# A minibinder on the surface of RimI

We start with a 71-residue minibinder that lays a helix and a small sheet against its target, the ribosomal protein S18 acetylase RimI from Microlunatus. Every structure and binding effect we discuss is inferred by computation, and none has been observed experimentally.

Target sequence: MPDLTLARVTYADPDARTLTEEVQAYYREIYGGPDDSPLTEAELTPPTGLFLLARLDDEPVGMAGWRRIEPVDALGGTRPAEVRRMYTRPAARHRGVARALLHELERTATAYGADVMVLSTGGVQADAVAFYRACGYTDVPPFGHWAGSPGIVCLARRLTS

Starting design: MKRELTEEQLKKALKEAKKFFKNFPNHKGYGEVVVVLGDDPDYTNYIYLRFEKTEKGPKLLDVYQHREKKQ

A model of the two together, with the target as the first chain:
């Protein structure tokens, strides 16, 4: 079986750019346009952010990052980190890639001082919503760039050290 | 159960650590690479390799493991 490796990379990493183009094409298909919410390389850089690339052997198969954000109403947390750019290639799905990425995001965000992990996703992304709920995430009031969008689902999980 | 990494796994992790220190030259502390092993039917094993930046390249400083029960 190929081994899964998670590595900290810049958001500008060429393989991360390729995966980003793939997920933006998917968003154009289901939403009629790309995710244009603001996100900078600096926001996904330690110590206030982090970005991960997942490989099966040498093949890039997924990515995800977190960034620190201003406090939002999420489970009593005061130092939130937000999941951004979570994506797994279709051919690598059901191999635990997304779970491994999320696990590592939670571990590292906790180590850098976050007390709650938050995210938003469109409710039409039923598989994504189900994945996070199975990982212990619960619904919270809408926050962020997409807070006013119909069907937005915002989820959070407390991070405990 | 503690897992040992193969030479091939170590070489891949070292390659990633070199890229990390090149991409984050002002980073203080160790560089970390995670190898995730899914060959156990009941557990996912996360192997953390921590590298020290040295003048001769990354040097493996520490290896440890965390296990998570599969869903």

The binder's first strand pairs with a target strand, with backbone hydrogen bonds from binder V34 and V36 to target L6 and L4. The binder's helix runs alongside, from target D3 to T10. On the other side, its second and third strands face a target helix bearing R99, A100, H103, E104 and R107.

Each variant is made from the running best, initially this design, and compared with it. Replacements always refer to the binder.

## The salt bridges and the paired strand

We begin with K12F/L37F/E68D. Helix residue K12 forms a salt bridge with target D57, and E68, on the third strand, forms one with target R99. L37, on the first strand, has no lasting contact. Of the two designs, the running best is predicted to bind better. F12 rests against target T5, R55 and D58, F37 finds no partner, and the shorter D68 only grazes target H103. The new packing probably cannot repay two lost bridges.

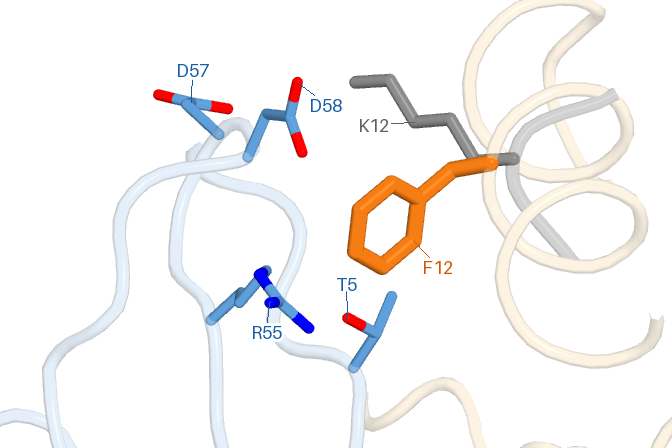
K12F beside target T5, R55, D57 and D58, with the old side chain gray, the new one orange and target residues blue. Throughout, dashed lines are the polar contacts of just the one model drawn; the discussion ignores those that don't recur across predictions.

E32D/V34R changes the first strand, where E32 bridges to target R8 and R107, near the like-charged E104, and V34 lies against target L6. The predicted outcome is a large loss of affinity. No reliable binding arrangement emerges. Aspartate may lack the reach for the arginines, and a long, charged side chain may suit the leucine poorly.

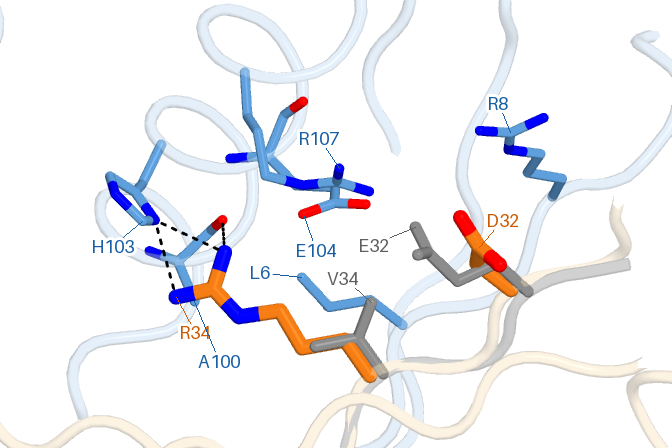
V34R and E32D near target L6, R8, E104 and R107.

In E16K/L37A/Y46F, helix residue E16 touches target A7 and pairs with target R55, L37 has no partner, and second-strand Y46 covers target A100 and H103. After these replacements, we expect far weaker binding than the running best. The binder's placement becomes uncertain. Facing R55 with a positive charge is a plausible cause, though we cannot separate the three changes.

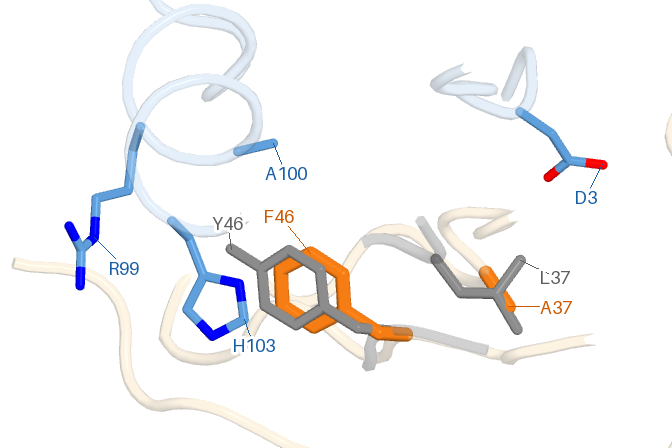
Y46F and L37A, overlaid on the earlier pose, with target D3, R99, A100 and H103.

E32Y/V34S returns to the glutamate between target R8 and R107 and the valine against target L6. Here the running best is the better predicted binder by far. The variant has no convincing docked structure. Tyrosine removes a charge and serine removes nonpolar surface, and either could matter.

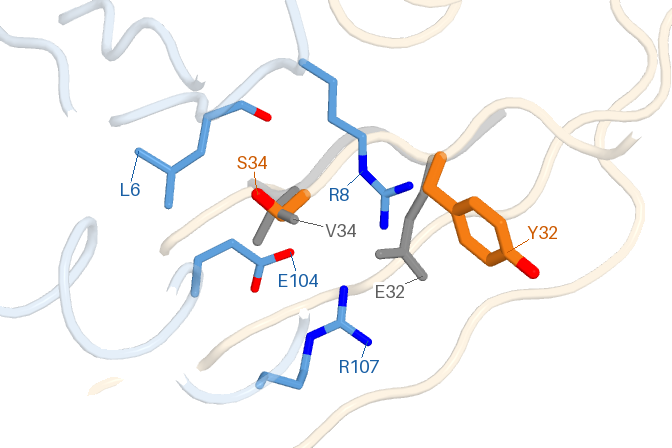
E32Y and V34S, overlaid on the earlier pose, with target L6, R8, E104 and R107.

## The helix end, its loop and the sheet face

Now take N23D/H27Y/L49V. N23 ends the helix against target T10, while H27 in the loop and L49 on the second strand make no regular contact. The predicted outcome is a gain of affinity, and this becomes the running best. D23 stays against T10, Y27 brushes target R8 and Y112, and V49 remains out of contact. Binder V34 also reaches target E104, and binder K19 no longer sits by the like-charged target R55. These small adjustments may add up, but none can be singled out.

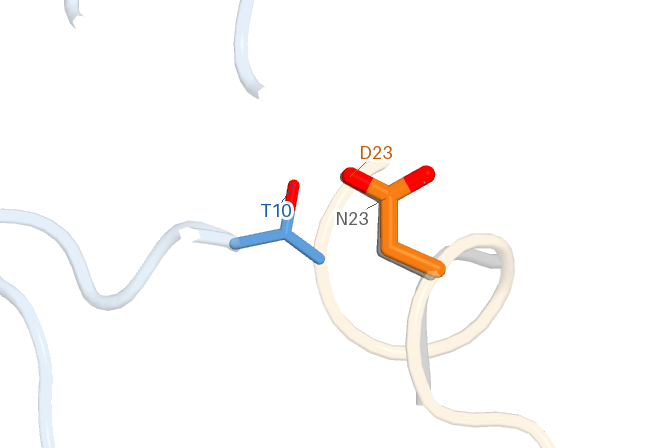
N23D beside target T10.

E16K/Y48W replaces the partner of target A7 and R55, along with a second-strand tyrosine that now both leans on and hydrogen-bonds to target R107. With this pair, modelled affinity falls far below the running best. No trustworthy complex forms in the prediction. Charge reversal beside R55 is again a suspect, though tryptophan also adds bulk and lacks tyrosine's hydroxyl.

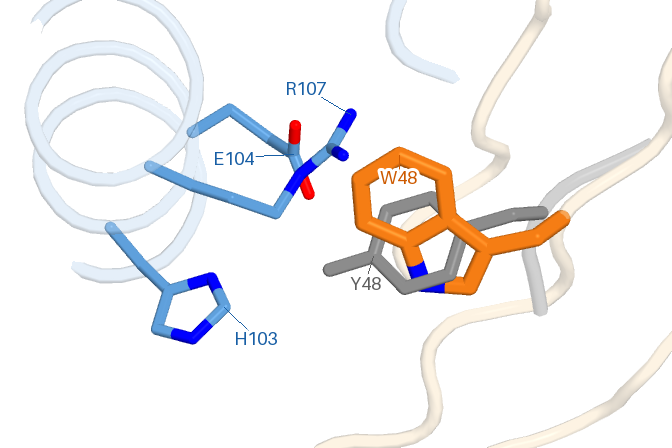
Y48W, overlaid on the earlier pose, with target H103, E104 and R107.

For F24M/E68T, recall that E68 pairs with target R99, while loop residue F24 sits against target V9, T10 and T45. Between the two designs, the prediction strongly favors the running best. We cannot place the variant with confidence. Losing a rigid ring and a charge pair may loosen two separate parts of the interface.

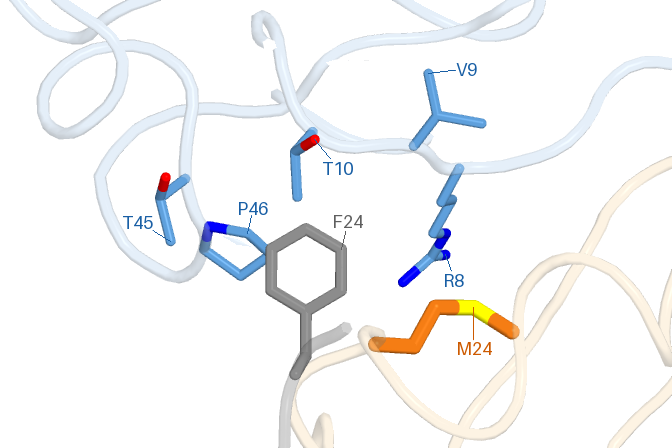
F24M, overlaid on the earlier pose, with target R8, V9, T10, T45 and P46.

In Y27D/Y46R/Q65P, Y27 lightly touches target R8 and Y112, Y46 covers target A100 and H103, and third-strand Q65 has no partner. The computed outcome is a steep loss of affinity. The binding geometry is unresolved. Arginine brings positive charge toward a helix that already carries arginines, and proline could disrupt the binder's own sheet.

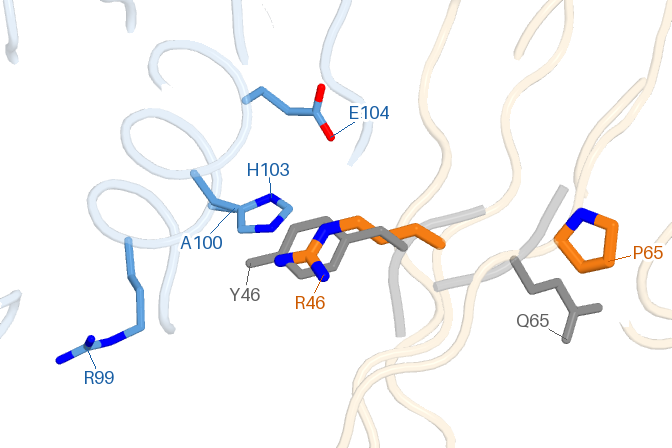
Y46R and Q65P near target R99, A100, H103 and E104.

Y27V/E32Y alters that same light loop contact and the glutamate bridging target R8 and R107. After the change, the binder is expected to hold much less tightly than the running best. Again there is no dependable placement. Both variants with Y32 share this result, which suggests that a ring substitutes poorly for the charge.

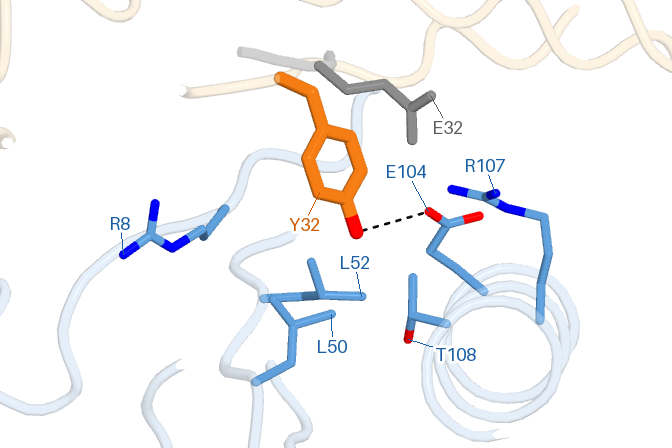
E32Y among target R8, E104, R107 and T108.

## Side chains on the first two strands

E32N/V36I pairs an amide at the arginine-facing position with a replacement of V36, which nestles among target L4, L6 and A100. Of the two designs, the stronger predicted binder is the running best. I36 keeps the valine's contacts, including the backbone bond. N32 touches R8 but forms neither salt bridge, and binder Y48 loses its hydrogen bond to R107. Binder F24 picks up target P46, but the missing charge probably weighs more.

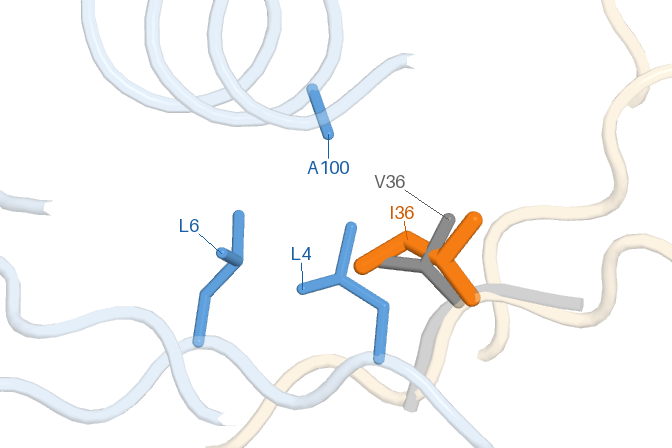
V36I among target L4, L6 and A100.

E32R/Y46A acts on the bridges to target R8 and R107 and on the ring over target A100 and H103. We get a large predicted loss of affinity. The binder sits differently, with R32 just grazing target A7 and A46 out of contact. Repulsion from the arginines and the missing ring could both displace it.

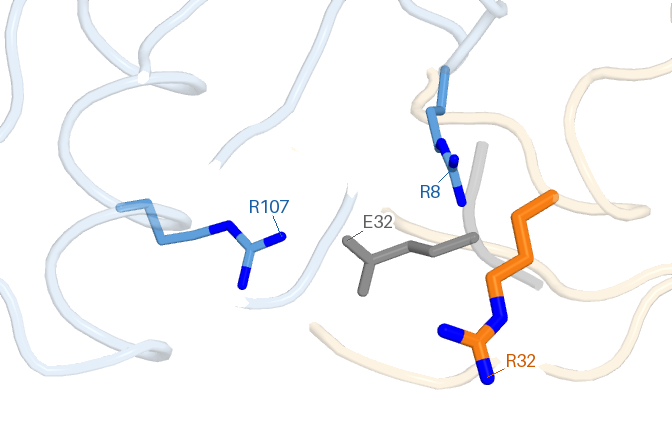
E32R with target R8 and R107.

In Y27M/V33A/Y46R, Y27 skims target R8 and Y112, first-strand V33 skims target L6, and Y46 lies over target A100 and H103. These replacements leave predicted affinity far below the running best. No clear docking emerges. Since Y46 has the firmest contacts of the three, its replacement is the likeliest cause.

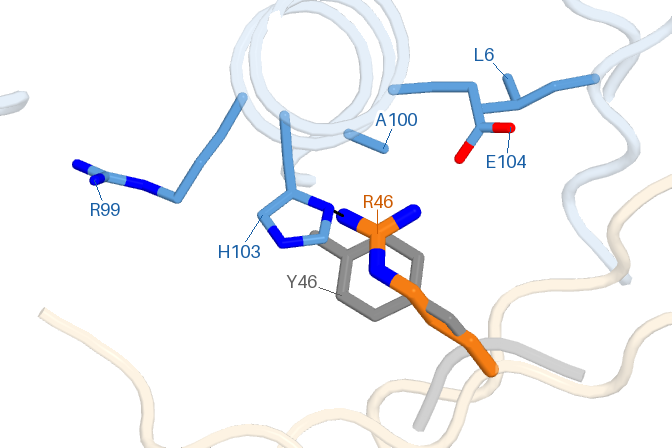
Y46R near target R99, A100, H103 and E104.

## Around target R8

F24M/Y27K/V34Q changes the ring against target V9, T10 and T45, the tyrosine near target R8 and Y112, and the valine against target L6 and E104. The running best is by far the better binder in the prediction. The variant's position is too uncertain to read contacts from. Two nonpolar contacts are altered, and the lysine may also be unwelcome near R8.

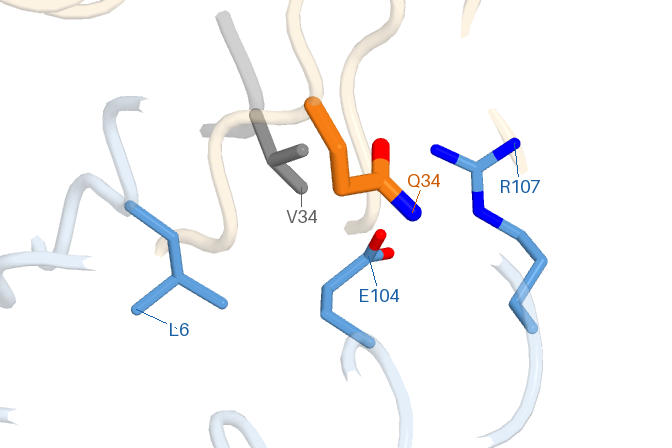
V34Q, overlaid on the earlier pose, with target L6, E104 and R107.

F20Y/D23P sits in the helix, where F20 lies against target R8 and D23 against target T10. The predicted outcome is a sharp drop in affinity. Y20 shifts to target A7 and V9, and P23 loses contact. Binder E16 leaves A7 and approaches the like-charged target D58, while binder K19 loses a bridge to target D13. Proline may distort the helix end, or the added hydroxyl may push the helix aside.

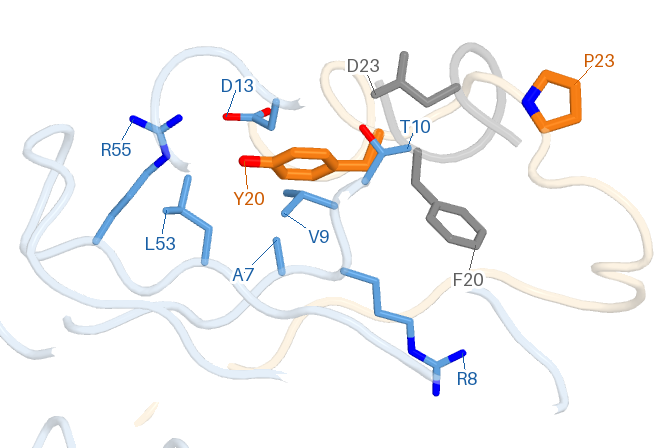
F20Y and D23P near target A7, R8, V9, T10 and D13.

G31I/N45T replaces residues on the first and second strands, neither with a persistent target contact. Afterward, the binder shows a large predicted gain in affinity, and it becomes the running best. I31 now rests against target R8, while binder T45 stays out of contact. At target R107, binder Y64 takes over hydrogen bonding from Y48, and binder R50 is no longer close by. Isoleucine plausibly covers the nonpolar stem of R8. Both new residues also branch at the beta carbon, which favors strands, so either may help by steadying the sheet.

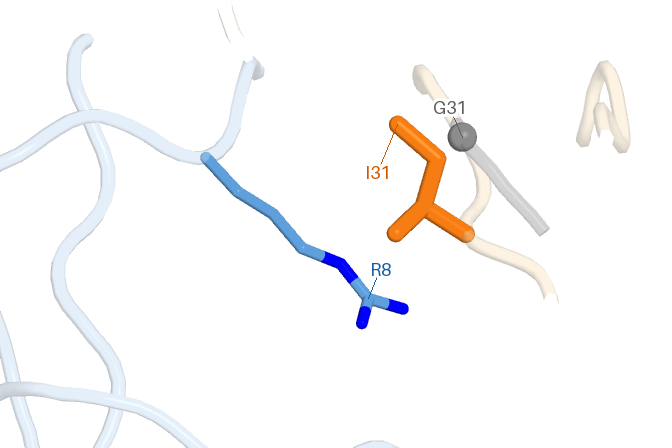
G31I beside target R8.

In Y30R/V33W, loop residue Y30 only brushes target R8, and V33 only brushes target L6. Comparing the two designs, we expect the running best to bind better. R30 grazes target R8 and Y112, and W33 lies against target T5 and A7. Binder K12 switches from target D57 to D58, and binder V34 loses target E104. The large ring may gain contact by disturbing its neighbors, and R30 adds positive charge near R8.

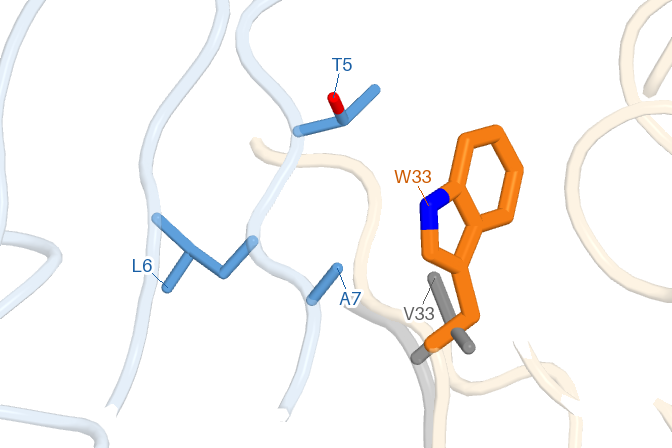
V33W beside target T5, L6 and A7.

## The loop and strand together

F24R/V34L concerns the ring against target V9, T10 and T45 and the valine against target L6 and E104. The modelled outcome is a major loss of affinity. L34 keeps the valine's contacts, but R24 gives up the ring's and sits near the like-charged target R8. Binder D23 leaves T10, and binder Y27 loses the hold it now has on target P46 and Y112. Despite new polar contacts elsewhere, the loop seems dislodged, which points toward F24R.

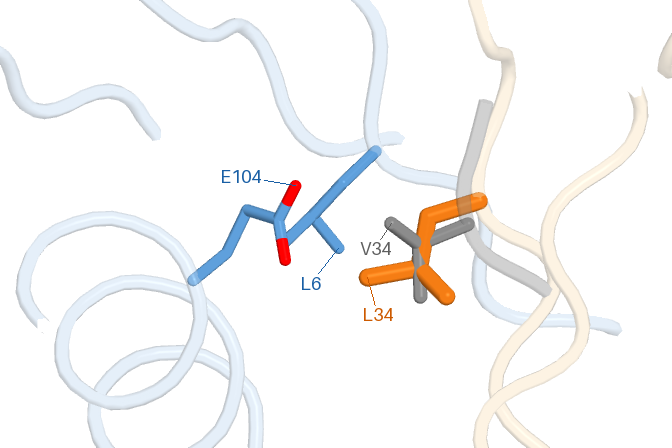
V34L beside target L6 and E104.

With D23Q/V34A/E68D, we change the partners of target T10, of target L6 and E104, and of target R99. Predicted affinity then falls below the running best. Q23 adds hydrogen bonds to target D13 and the T10 backbone. However, A34 no longer reaches E104, D68 trades the salt bridge for contact with target H103, and binder Y27 again lets go of target P46 and Y112. The new bonds apparently do not offset these losses.

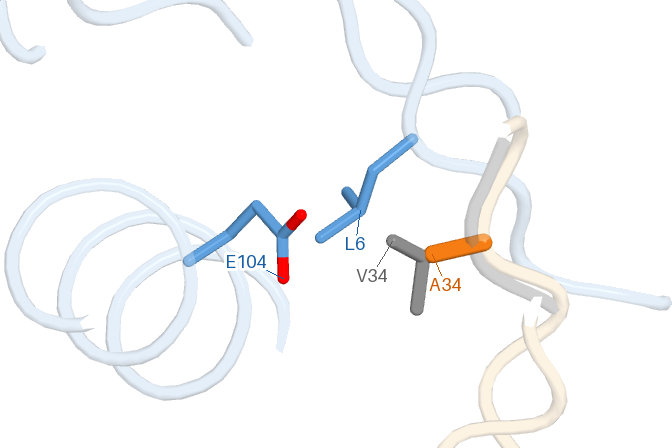
V34A beside target L6 and E104.

F20Y/I31D replaces two nonpolar side chains that both lie against target R8. Of the two designs, the running best is predicted to bind much more strongly. Y20 and D31 still touch R8, but the aspartate forms no salt bridge. Binder K12 loses target D57, and binder F24 loses target V9. This side of R8 may prefer nonpolar cover, although the contacts do not fully explain so large a drop.

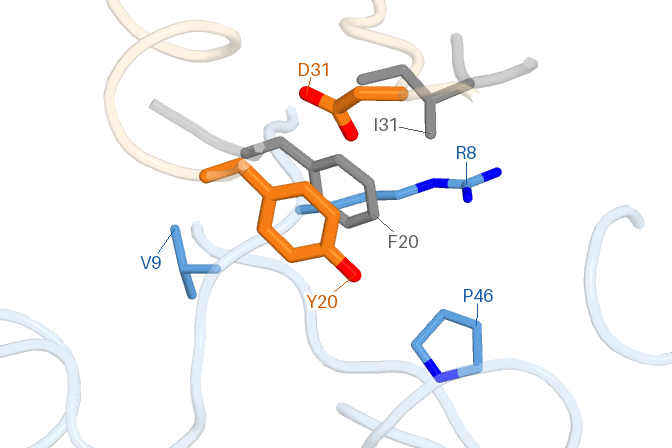
F20Y and I31D near target R8, V9 and P46.

## What the target wants

The best design overall carries N23D/H27Y/G31I/N45T/L49V. It is predicted to bind far better than the start, with a confidently modelled interface.

Final design: MKRELTEEQLKKALKEAKKFFKDFPNYKGYIEVVVVLGDDPDYTTYIYVRFEKTEKGPKLLDVYQHREKKQ

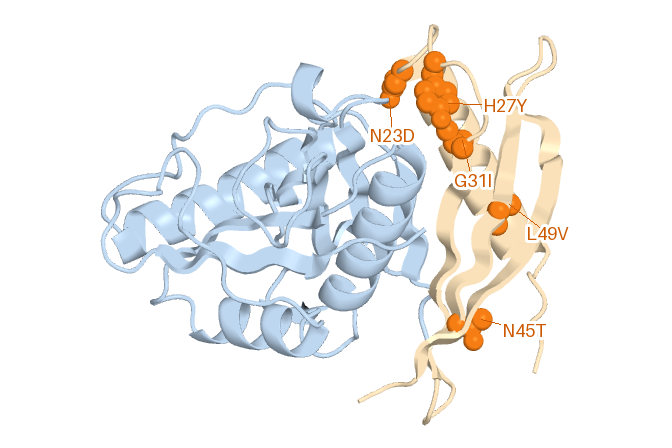
The final complex, with the target pale blue, the binder pale orange and side chains that differ from the start as orange spheres.

Because replacements always came in groups, the preferences at single positions are inferences. The predictions favor a strand paired with target L4 and L6, with valine at binder position 34 and valine, or perhaps isoleucine, at 36. They favor nonpolar cover for target R8 from F20 and I31, and an aromatic F24 against target V9, T10 and T45. Binder Y27 reaches target P46 and Y112, while Y46, Y48 and Y64 meet the target helix at A100, H103 and R107.

Around this packing, they favor complementary charges with enough reach: binder K12 for target D57, E16 for R55, K19 for D13, E32 for R107 and E68 for R99.

They disfavor positive charge at binder positions 16, 24, 32 and 46, shortening or neutralizing the glutamates at 32 and 68, polar side chains at 20, 31 and 34, and proline in the helix or sheet. On this target, the predictions favor adding contact while the existing packing and charge pairs stay largely in place.